Side-chain changes in a minibinder against a bacterial tetraphosphatase

The target was the asymmetrical bis(5'-nucleosyl)-tetraphosphatase of Bulleidia extructa. Its site comprised a helical stretch near the C-terminus, with neighboring strands and loops.

Target sequence: MKKEISCGAIVYRDDLKQRRFLVIHQVQGHWTFPKGHMEQGQDEFMTAKREVFEETNVKIQLLPGFRRGHHYLVMPSVWKKVIFFVAKALNGDLKPQLEEVCEVYWLTQEEVENILTYPSDSTIFQEAIDFFALDFNN

The binder had 69 residues, forming two helices joined by a loop.

Starting sequence: SMSFEELRAEKRRMSRLVMRLEEQMERRGAFDEPDESKWSPEDKAIFREYMAANARWYELRERMLAMLA

Co-folded model of the target and the binder:
Amino acid sequence: MKKEISCGAIVYRDDLKQRRFLVIHQVQGHWTFPKGHMEQGQDEFMTAKREVFEETNVKIQLLPGFRRGHHYLVMPSVWKKVIFFVAKALNGDLKPQLEEVCEVYWLTQEEVENILTYPSDSTIFQEAIDFFALDFNN
Amino acid sequence: SMSFEELRAEKRRMSRLVMRLEEQMERRGAFDEPDESKWSPEDKAIFREYMAANARWYELRERMLAMLA
Repeated sequence: MKKEISCGAIVYRDDLKQRRFLVIHQVQGHWTFPKGHMEQGQDEFMTAKREVFEETNVKIQLLPGFRRGHHYLVMPSVWKKVIFFVAKALNGDLKPQLEEVCEVYWLTQEEVENILTYPSDSTIFQEAIDFFALDFNN
Repeated sequence: SMSFEELRAEKRRMSRLVMRLEEQMERRGAFDEPDESKWSPEDKAIFREYMAANARWYELRERMLAMLA
């Protein structure tokens, strides 16, 4: 069986000393980070940037050194793989791609932790938070 | 009863457990067999733990959201 891979990013933006993260509410009811299917001939970075922009109108700068994937059960006996990178937002203007995304938000860390639909997205999110604490001189 | 911070810590533990169980299943090649009825007894046991950890995680999530409401 061919496994389909989605790629996306945990995108942050700093505003008034508050870090917020880009979260989508998909038409199917899931709260997650922007991501989408990797097409033939595209690499993971191109996919992540394209999907974030298409779903949210946000352009991003990917940060090196963070790549985490997980599988999740989307239906009985149907597993999907996603790979997340971490990125800085280059703009803050949100425009959901309404065919796939109902709503897009900049949420605080606590709001993200509370709303995410998948446990492994929450684990990867916490790993991203730890990565920010280690890799940035604050 | 657990405080909000105790629920948060337990929810984080459950999400880490879920991901570890997914990684274990991946390492064992379980995702290469789409028919779960054909998995080994060991893979089925890991999957049952995965489902239980998921259920616990959602229970904690619901309790925490109710406290924030």

All structures were computed, and every effect on binding was judged from a model's assessment of the interface rather than measured. Below, mutated residues belong to the binder, and the partners they touched belong to the target.

Trial 1 put glutamate in place of Arg12, histidine in place of Ser15 and glutamine in place of Met19, all in the first helix. Arg12 had paired with Glu113, Ser15 had touched Pro119 and hydrogen-bonded to Thr123, and Met19 had rested against Arg68, Ser120, Thr123 and Ile124. The predicted effect was strongly negative. No reliable pose emerged, possibly through charge repulsion, crowding or lost hydrophobic packing.

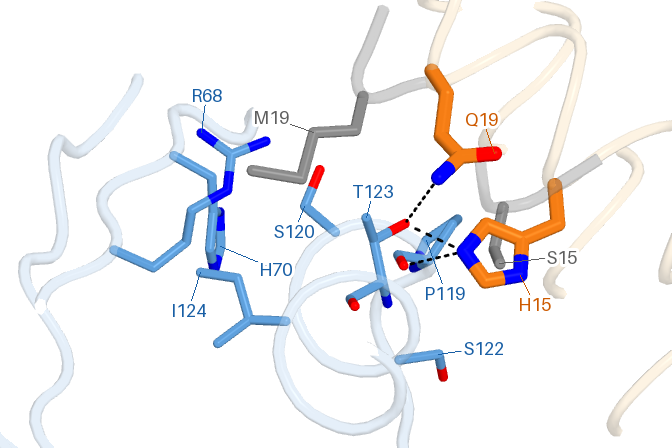
Histidine in place of Ser15 and glutamine in place of Met19 near Pro119 and Thr123, with old side chains gray, new ones orange and target residues blue. Dashes in these pictures mark polar contacts in a single prediction; a bond that most other predictions lack is treated as absent in the text.

Trial 2 placed aspartate at Ser15, histidine at Phe31 and asparagine at Arg61. Phe31, in the loop, had touched His71 and Trp79, while Arg61, in the second helix, had hydrogen-bonded to the backbone of Ile115 and Leu116. The prediction was sharply negative, and the binder could not be placed confidently. Burying a charge beside Pro119 or shortening residue 61 may have contributed.

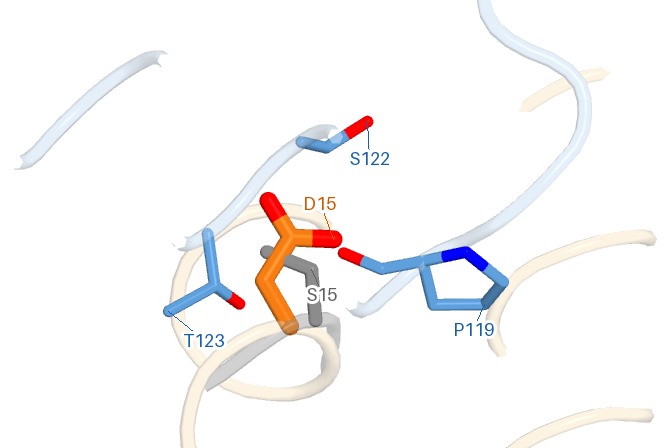
Aspartate in place of Ser15, near the target's Pro119, Ser122 and Thr123.

Trial 3 introduced tyrosine in place of Met19, which lay against Thr123 and Ile124, and threonine in place of Asn54, which grazed Pro119. The predicted effect was positive, and this became the best design so far. Tyr19 hydrogen-bonded to the Gly69 backbone and met His70, Thr123 and Ile124, although the binder's Glu23 lost its salt bridge to Arg68. Thr54 remained marginal. A ring with a polar tip plausibly suited this patch, but neither mutation was tested alone.

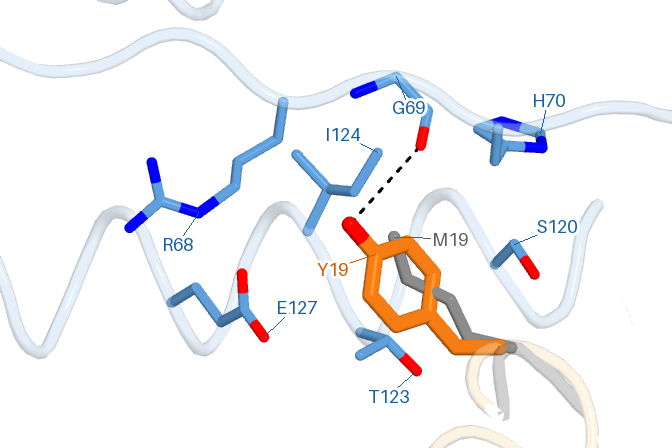
Tyrosine in place of Met19, among the target's Gly69, His70 and Ile124.

Trial 4 put tyrosine in place of Ser15, beside Pro119 and Thr123, and valine in place of the second helix's Trp57, which had covered Thr117, Tyr118 and Pro119. A large negative effect was predicted. The pose became uncertain, perhaps because one side of Pro119 was crowded and the other uncovered.

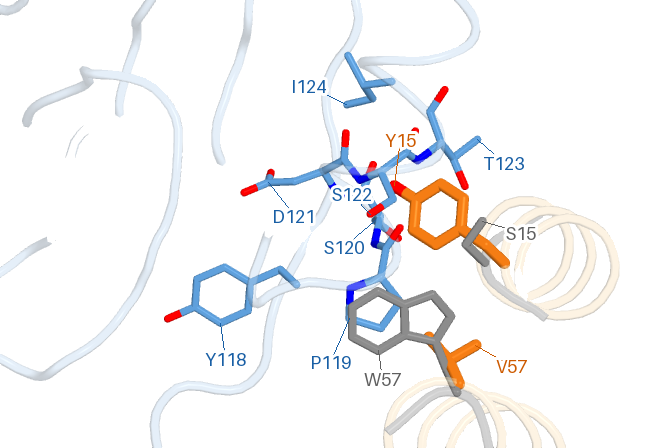
Tyrosine in place of Ser15 and valine in place of Trp57, overlaid on the earlier pose around the target's Pro119.

Trial 5 placed glutamate at Arg16, arginine at Glu36 and alanine at Leu68. These had respectively made a backbone hydrogen bond to Thr123, contacted Ser77 and Trp79, and touched Asn114. The predicted effect was negative. Glu16 kept the backbone bond, Arg36 switched to the Pro76 backbone, and Ala68 made no lasting contact, suggesting a cost from lost peripheral interactions.

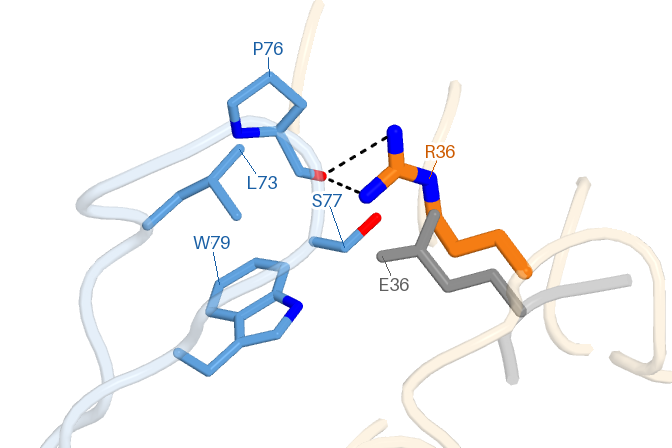
Arginine in place of Glu36, near the target's Pro76, Ser77 and Trp79.

Trial 6 combined proline in place of Glu36, phenylalanine in place of Trp57 and isoleucine in place of Met64. Glu36 had hydrogen-bonded to Trp79, Trp57 had spanned Thr117 to Pro119, and Met64 had brushed Asn114. The prediction was positive, and all three were carried forward. Pro36 rested on Ser77, Phe57 on Tyr118, Pro119 and Ser122, and Ile64 on Asn114. The binder's Arg8 and Ser15 gained hydrogen bonds, while its Arg12 lost a salt bridge and its Tyr19 and Glu22 lost bonds to the target backbone. Closer packing or a stiffer loop may have outweighed those losses.

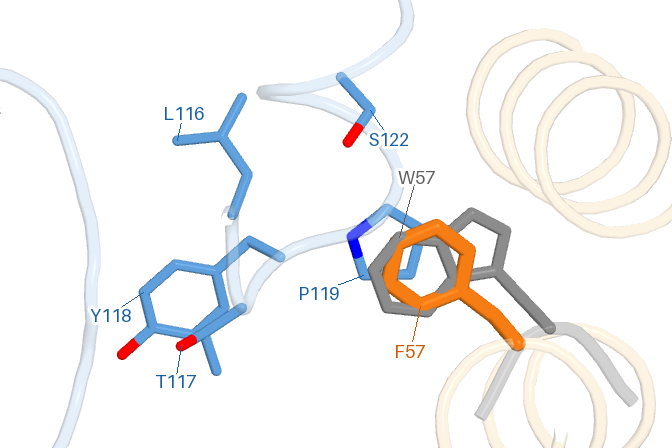
Phenylalanine in place of Trp57, beside the target's Tyr118, Pro119 and Ser122.

Trial 7 put tyrosine in place of the loop's Trp39, which leaned on Trp79, with alanine at Gln24 and glutamate at Ala66, neither previously in steady contact. The predicted effect was neutral. Tyr39 hydrogen-bonded to Trp79, apparently a fair exchange for packing.

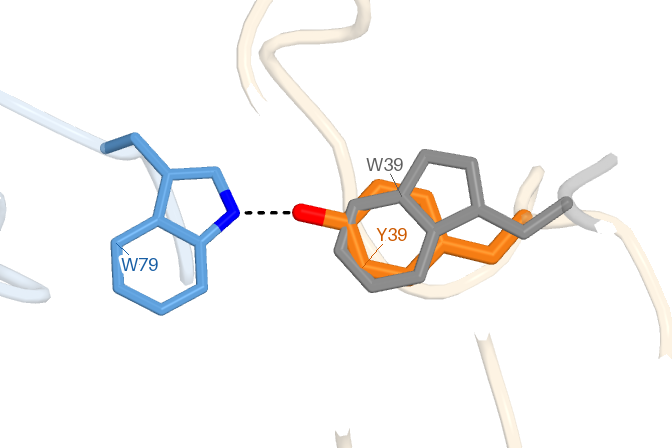
Tyrosine in place of Trp39, beside the target's Trp79.

Trial 8 repeated tyrosine at Trp39, adding lysine in place of Arg8 and leucine in place of Met25. Arg8 had engaged Glu110, Glu113 and Asn114, whereas Met25 had grazed Trp79. The prediction scarcely moved. Tyr39 again bonded to Trp79, Leu25 lay free, and Lys8 kept only the Glu110 salt bridge, which may have sufficed alongside contacts gained elsewhere.

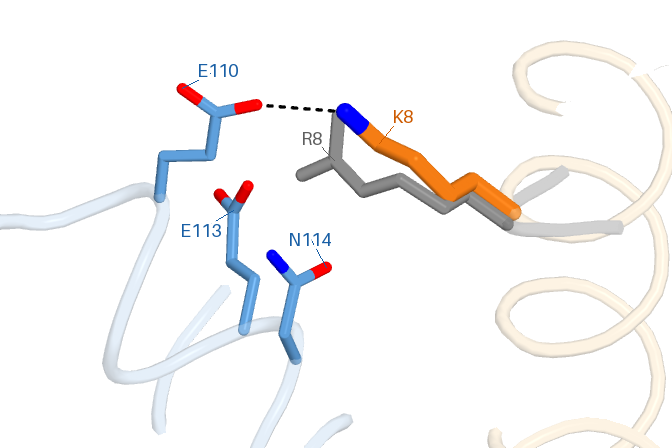
Lysine in place of Arg8, near the target's Glu110, Glu113 and Asn114.

Trial 9 put glycine in place of Ser15, then bonded to Pro119 and Thr123, with aspartate at Met51, which skimmed Leu73, and alanine at the noncontacting Glu62. No appreciable change was predicted. Gly15 retained its backbone bond to Thr123, suggesting that smallness mattered more here than the hydroxyl.

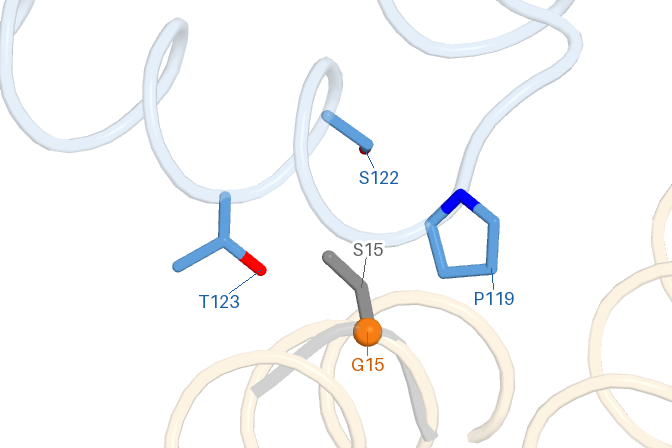
Glycine in place of Ser15, near the target's Pro119 and Thr123.

Trial 10 introduced proline in place of Lys11, which had bonded to the Glu113 backbone, and phenylalanine in place of Ser15, against Pro119 and Thr123. The predicted effect was strongly negative, leaving no dependable pose. Proline could have distorted the first helix, and the ring probably lacked room.

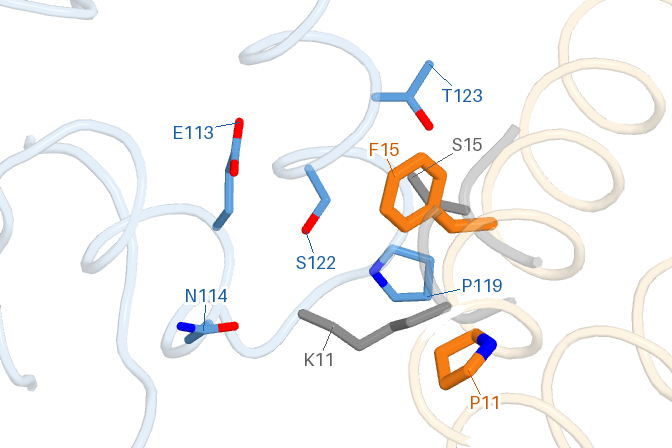
Phenylalanine in place of Ser15 and proline in place of Lys11, near the target's Glu113, Pro119 and Thr123.

Trial 11 paired glutamine in place of Glu23, by then without a steady partner, with aspartate at Met51, near Leu73. The prediction was essentially unchanged. Gln23 bonded to the Gly69 backbone and Asp51 lay free; the new bond perhaps only replaced one to water.

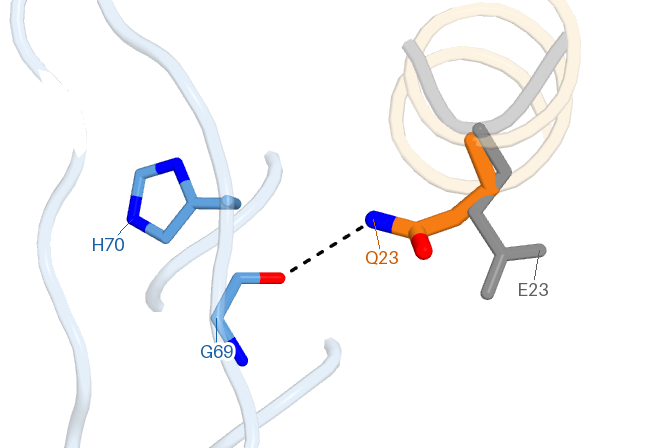
Glutamine in place of Glu23, near the target's Gly69 and His70.

Trial 12 put lysine in place of Tyr50, which touched Trp79, and glutamate at the noncontacting Ala66. The predicted effect was neutral. Neither new residue held a contact, but the binder's Phe31, Trp39 and Phe47 presumably covered Trp79 adequately.

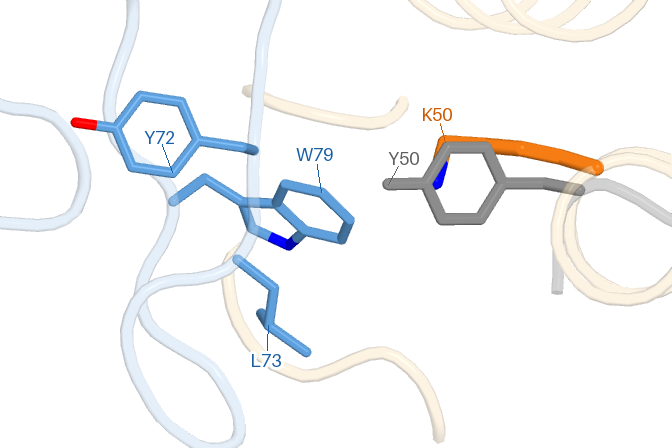
Lysine in place of Tyr50, near the target's Leu73 and Trp79.

Trial 13 placed arginine at Glu26, isoleucine at Leu65 and phenylalanine at Leu68. Glu26 had touched His71 and paired with Lys81, and the leucines had met Ile115 and Asn114, respectively. A negative effect was predicted. Arg26 and Ile65 kept their packing, but the salt bridge vanished, Phe68 left Asn114, and the binder's Phe31 left His71. Charge reversal beside Lys81 was one plausible cause.

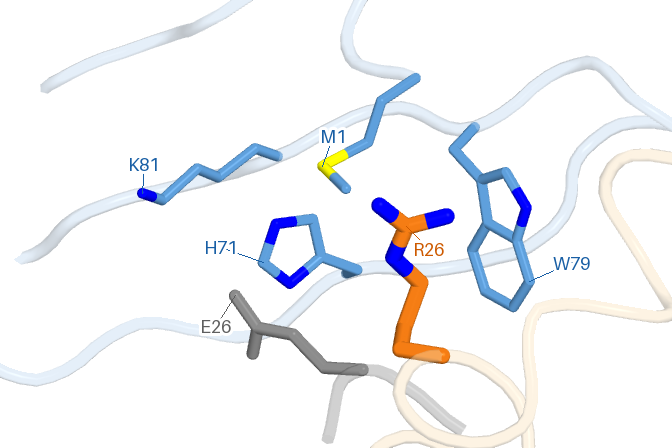
Arginine in place of Glu26, near the target's His71 and Lys81.

Trial 14 placed tyrosine at Arg8, glutamine at Arg16 and proline at Leu65, whose partners had included Glu110 and Glu113, Thr123, and Ile115, respectively. The prediction was sharply negative. Tyr8 held only Asn114, Gln16 kept its backbone bond, and both Pro65 and the binder's Ile64 lost contact. Missing salt bridges and a disturbed second helix were likely contributors.

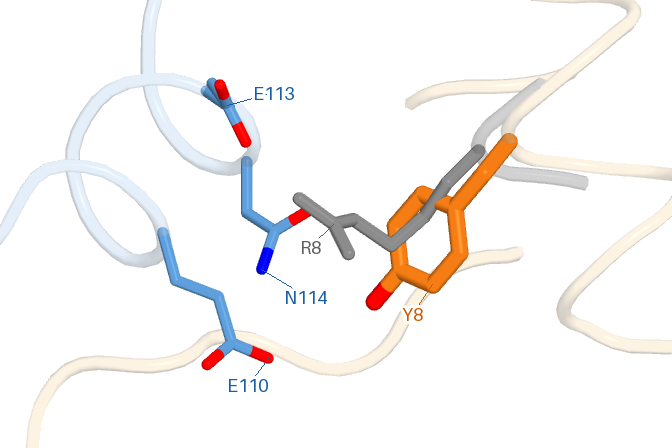
Tyrosine in place of Arg8, near the target's Glu110, Glu113 and Asn114.

Trial 15 introduced glutamine at Glu22, glycine at Asp32 and tyrosine at Phe57. These had respectively bonded to Ser120, paired with Lys3, and covered Tyr118, Pro119 and Ser122. Predicted binding stayed about level. Gln22 moved to His71, Gly32 lost contact, and Tyr57 added hydrogen bonds to Ser122 and the Leu116 backbone, so gains and losses may have cancelled.

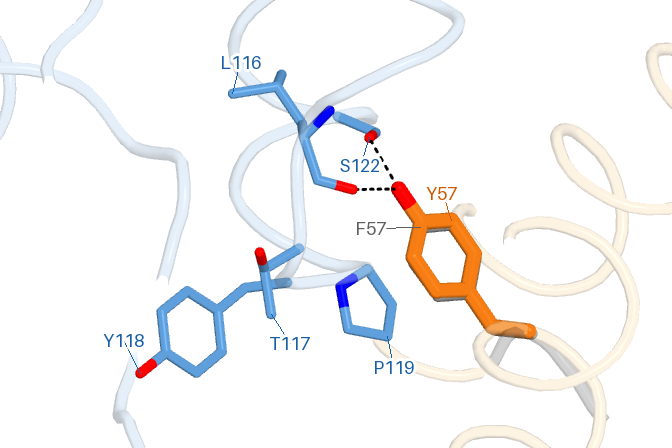
Tyrosine in place of Phe57, near the target's Leu116, Pro119 and Ser122.

Trial 16 put leucine in place of Phe47, on Trp79, and isoleucine in place of Arg61, bonded to the backbone of Ile115 and Leu116. The predicted effect was negative. Leu47 still met Trp79, but Ile61 only skimmed the surface and the binder's Leu65 left Ile115. The likely problem was that isoleucine's short side chain could not donate hydrogen bonds.

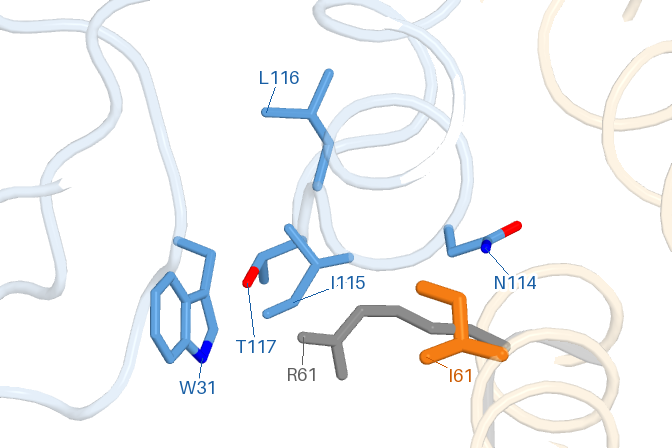
Isoleucine in place of Arg61, near the target's Ile115, Leu116 and Thr117.

Trial 17 placed isoleucine at Lys11 and phenylalanine at both Val18 and Arg61. Val18 had touched Pro119, and the two basic residues had bonded to the target backbone. A large negative effect was predicted. No trustworthy pose remained, possibly reflecting lost hydrogen-bond donors and excess bulk.

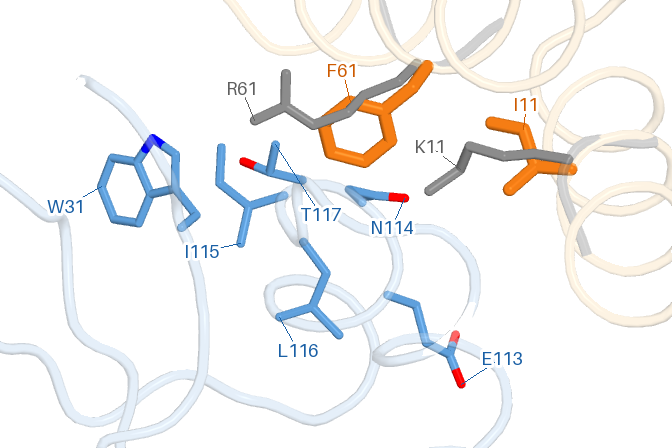
Phenylalanine in place of Arg61 and isoleucine in place of Lys11, overlaid on the earlier pose near the target's Glu113, Ile115 and Leu116.

The best design overall came from trial 6. It carried Tyr19, Pro36, Thr54, Phe57 and Ile64, and its interface was confidently predicted.

Final sequence: SMSFEELRAEKRRMSRLVYRLEEQMERRGAFDEPDPSKWSPEDKAIFREYMAATARFYELRERILAMLA

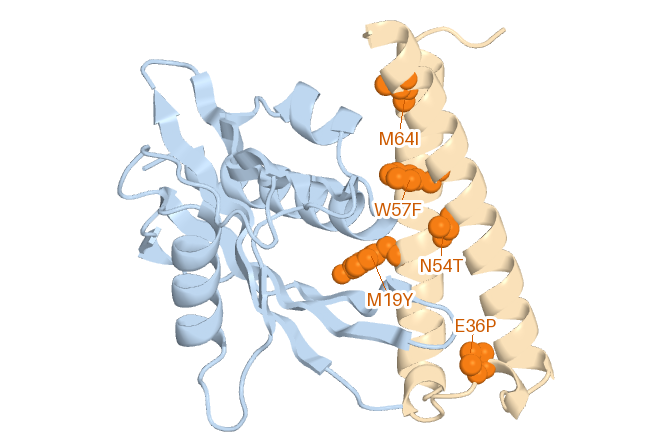
The final complex, with the target pale blue, the binder pale orange and side chains differing from the start as orange spheres.

Because mutations came in groups, individual preferences remained inferences. Around the target's Pro119 and Thr123, the predictions favored a binder with serine or glycine at 15, tyrosine at 19 and phenylalanine or tyrosine at 57. They also favored a positive charge at 8 facing Glu110, Glu26 facing Lys81, and the long donors Lys11 and Arg61 reaching the target backbone. Aliphatic residues at 64, 65 and 68 suited the target's Asn114 and Ile115, while the aromatic cluster around its Trp79 tolerated some change. The predictions argued against bulk or charge at 15, charge reversal at 26, loss of arginine at 61, and proline within either helix.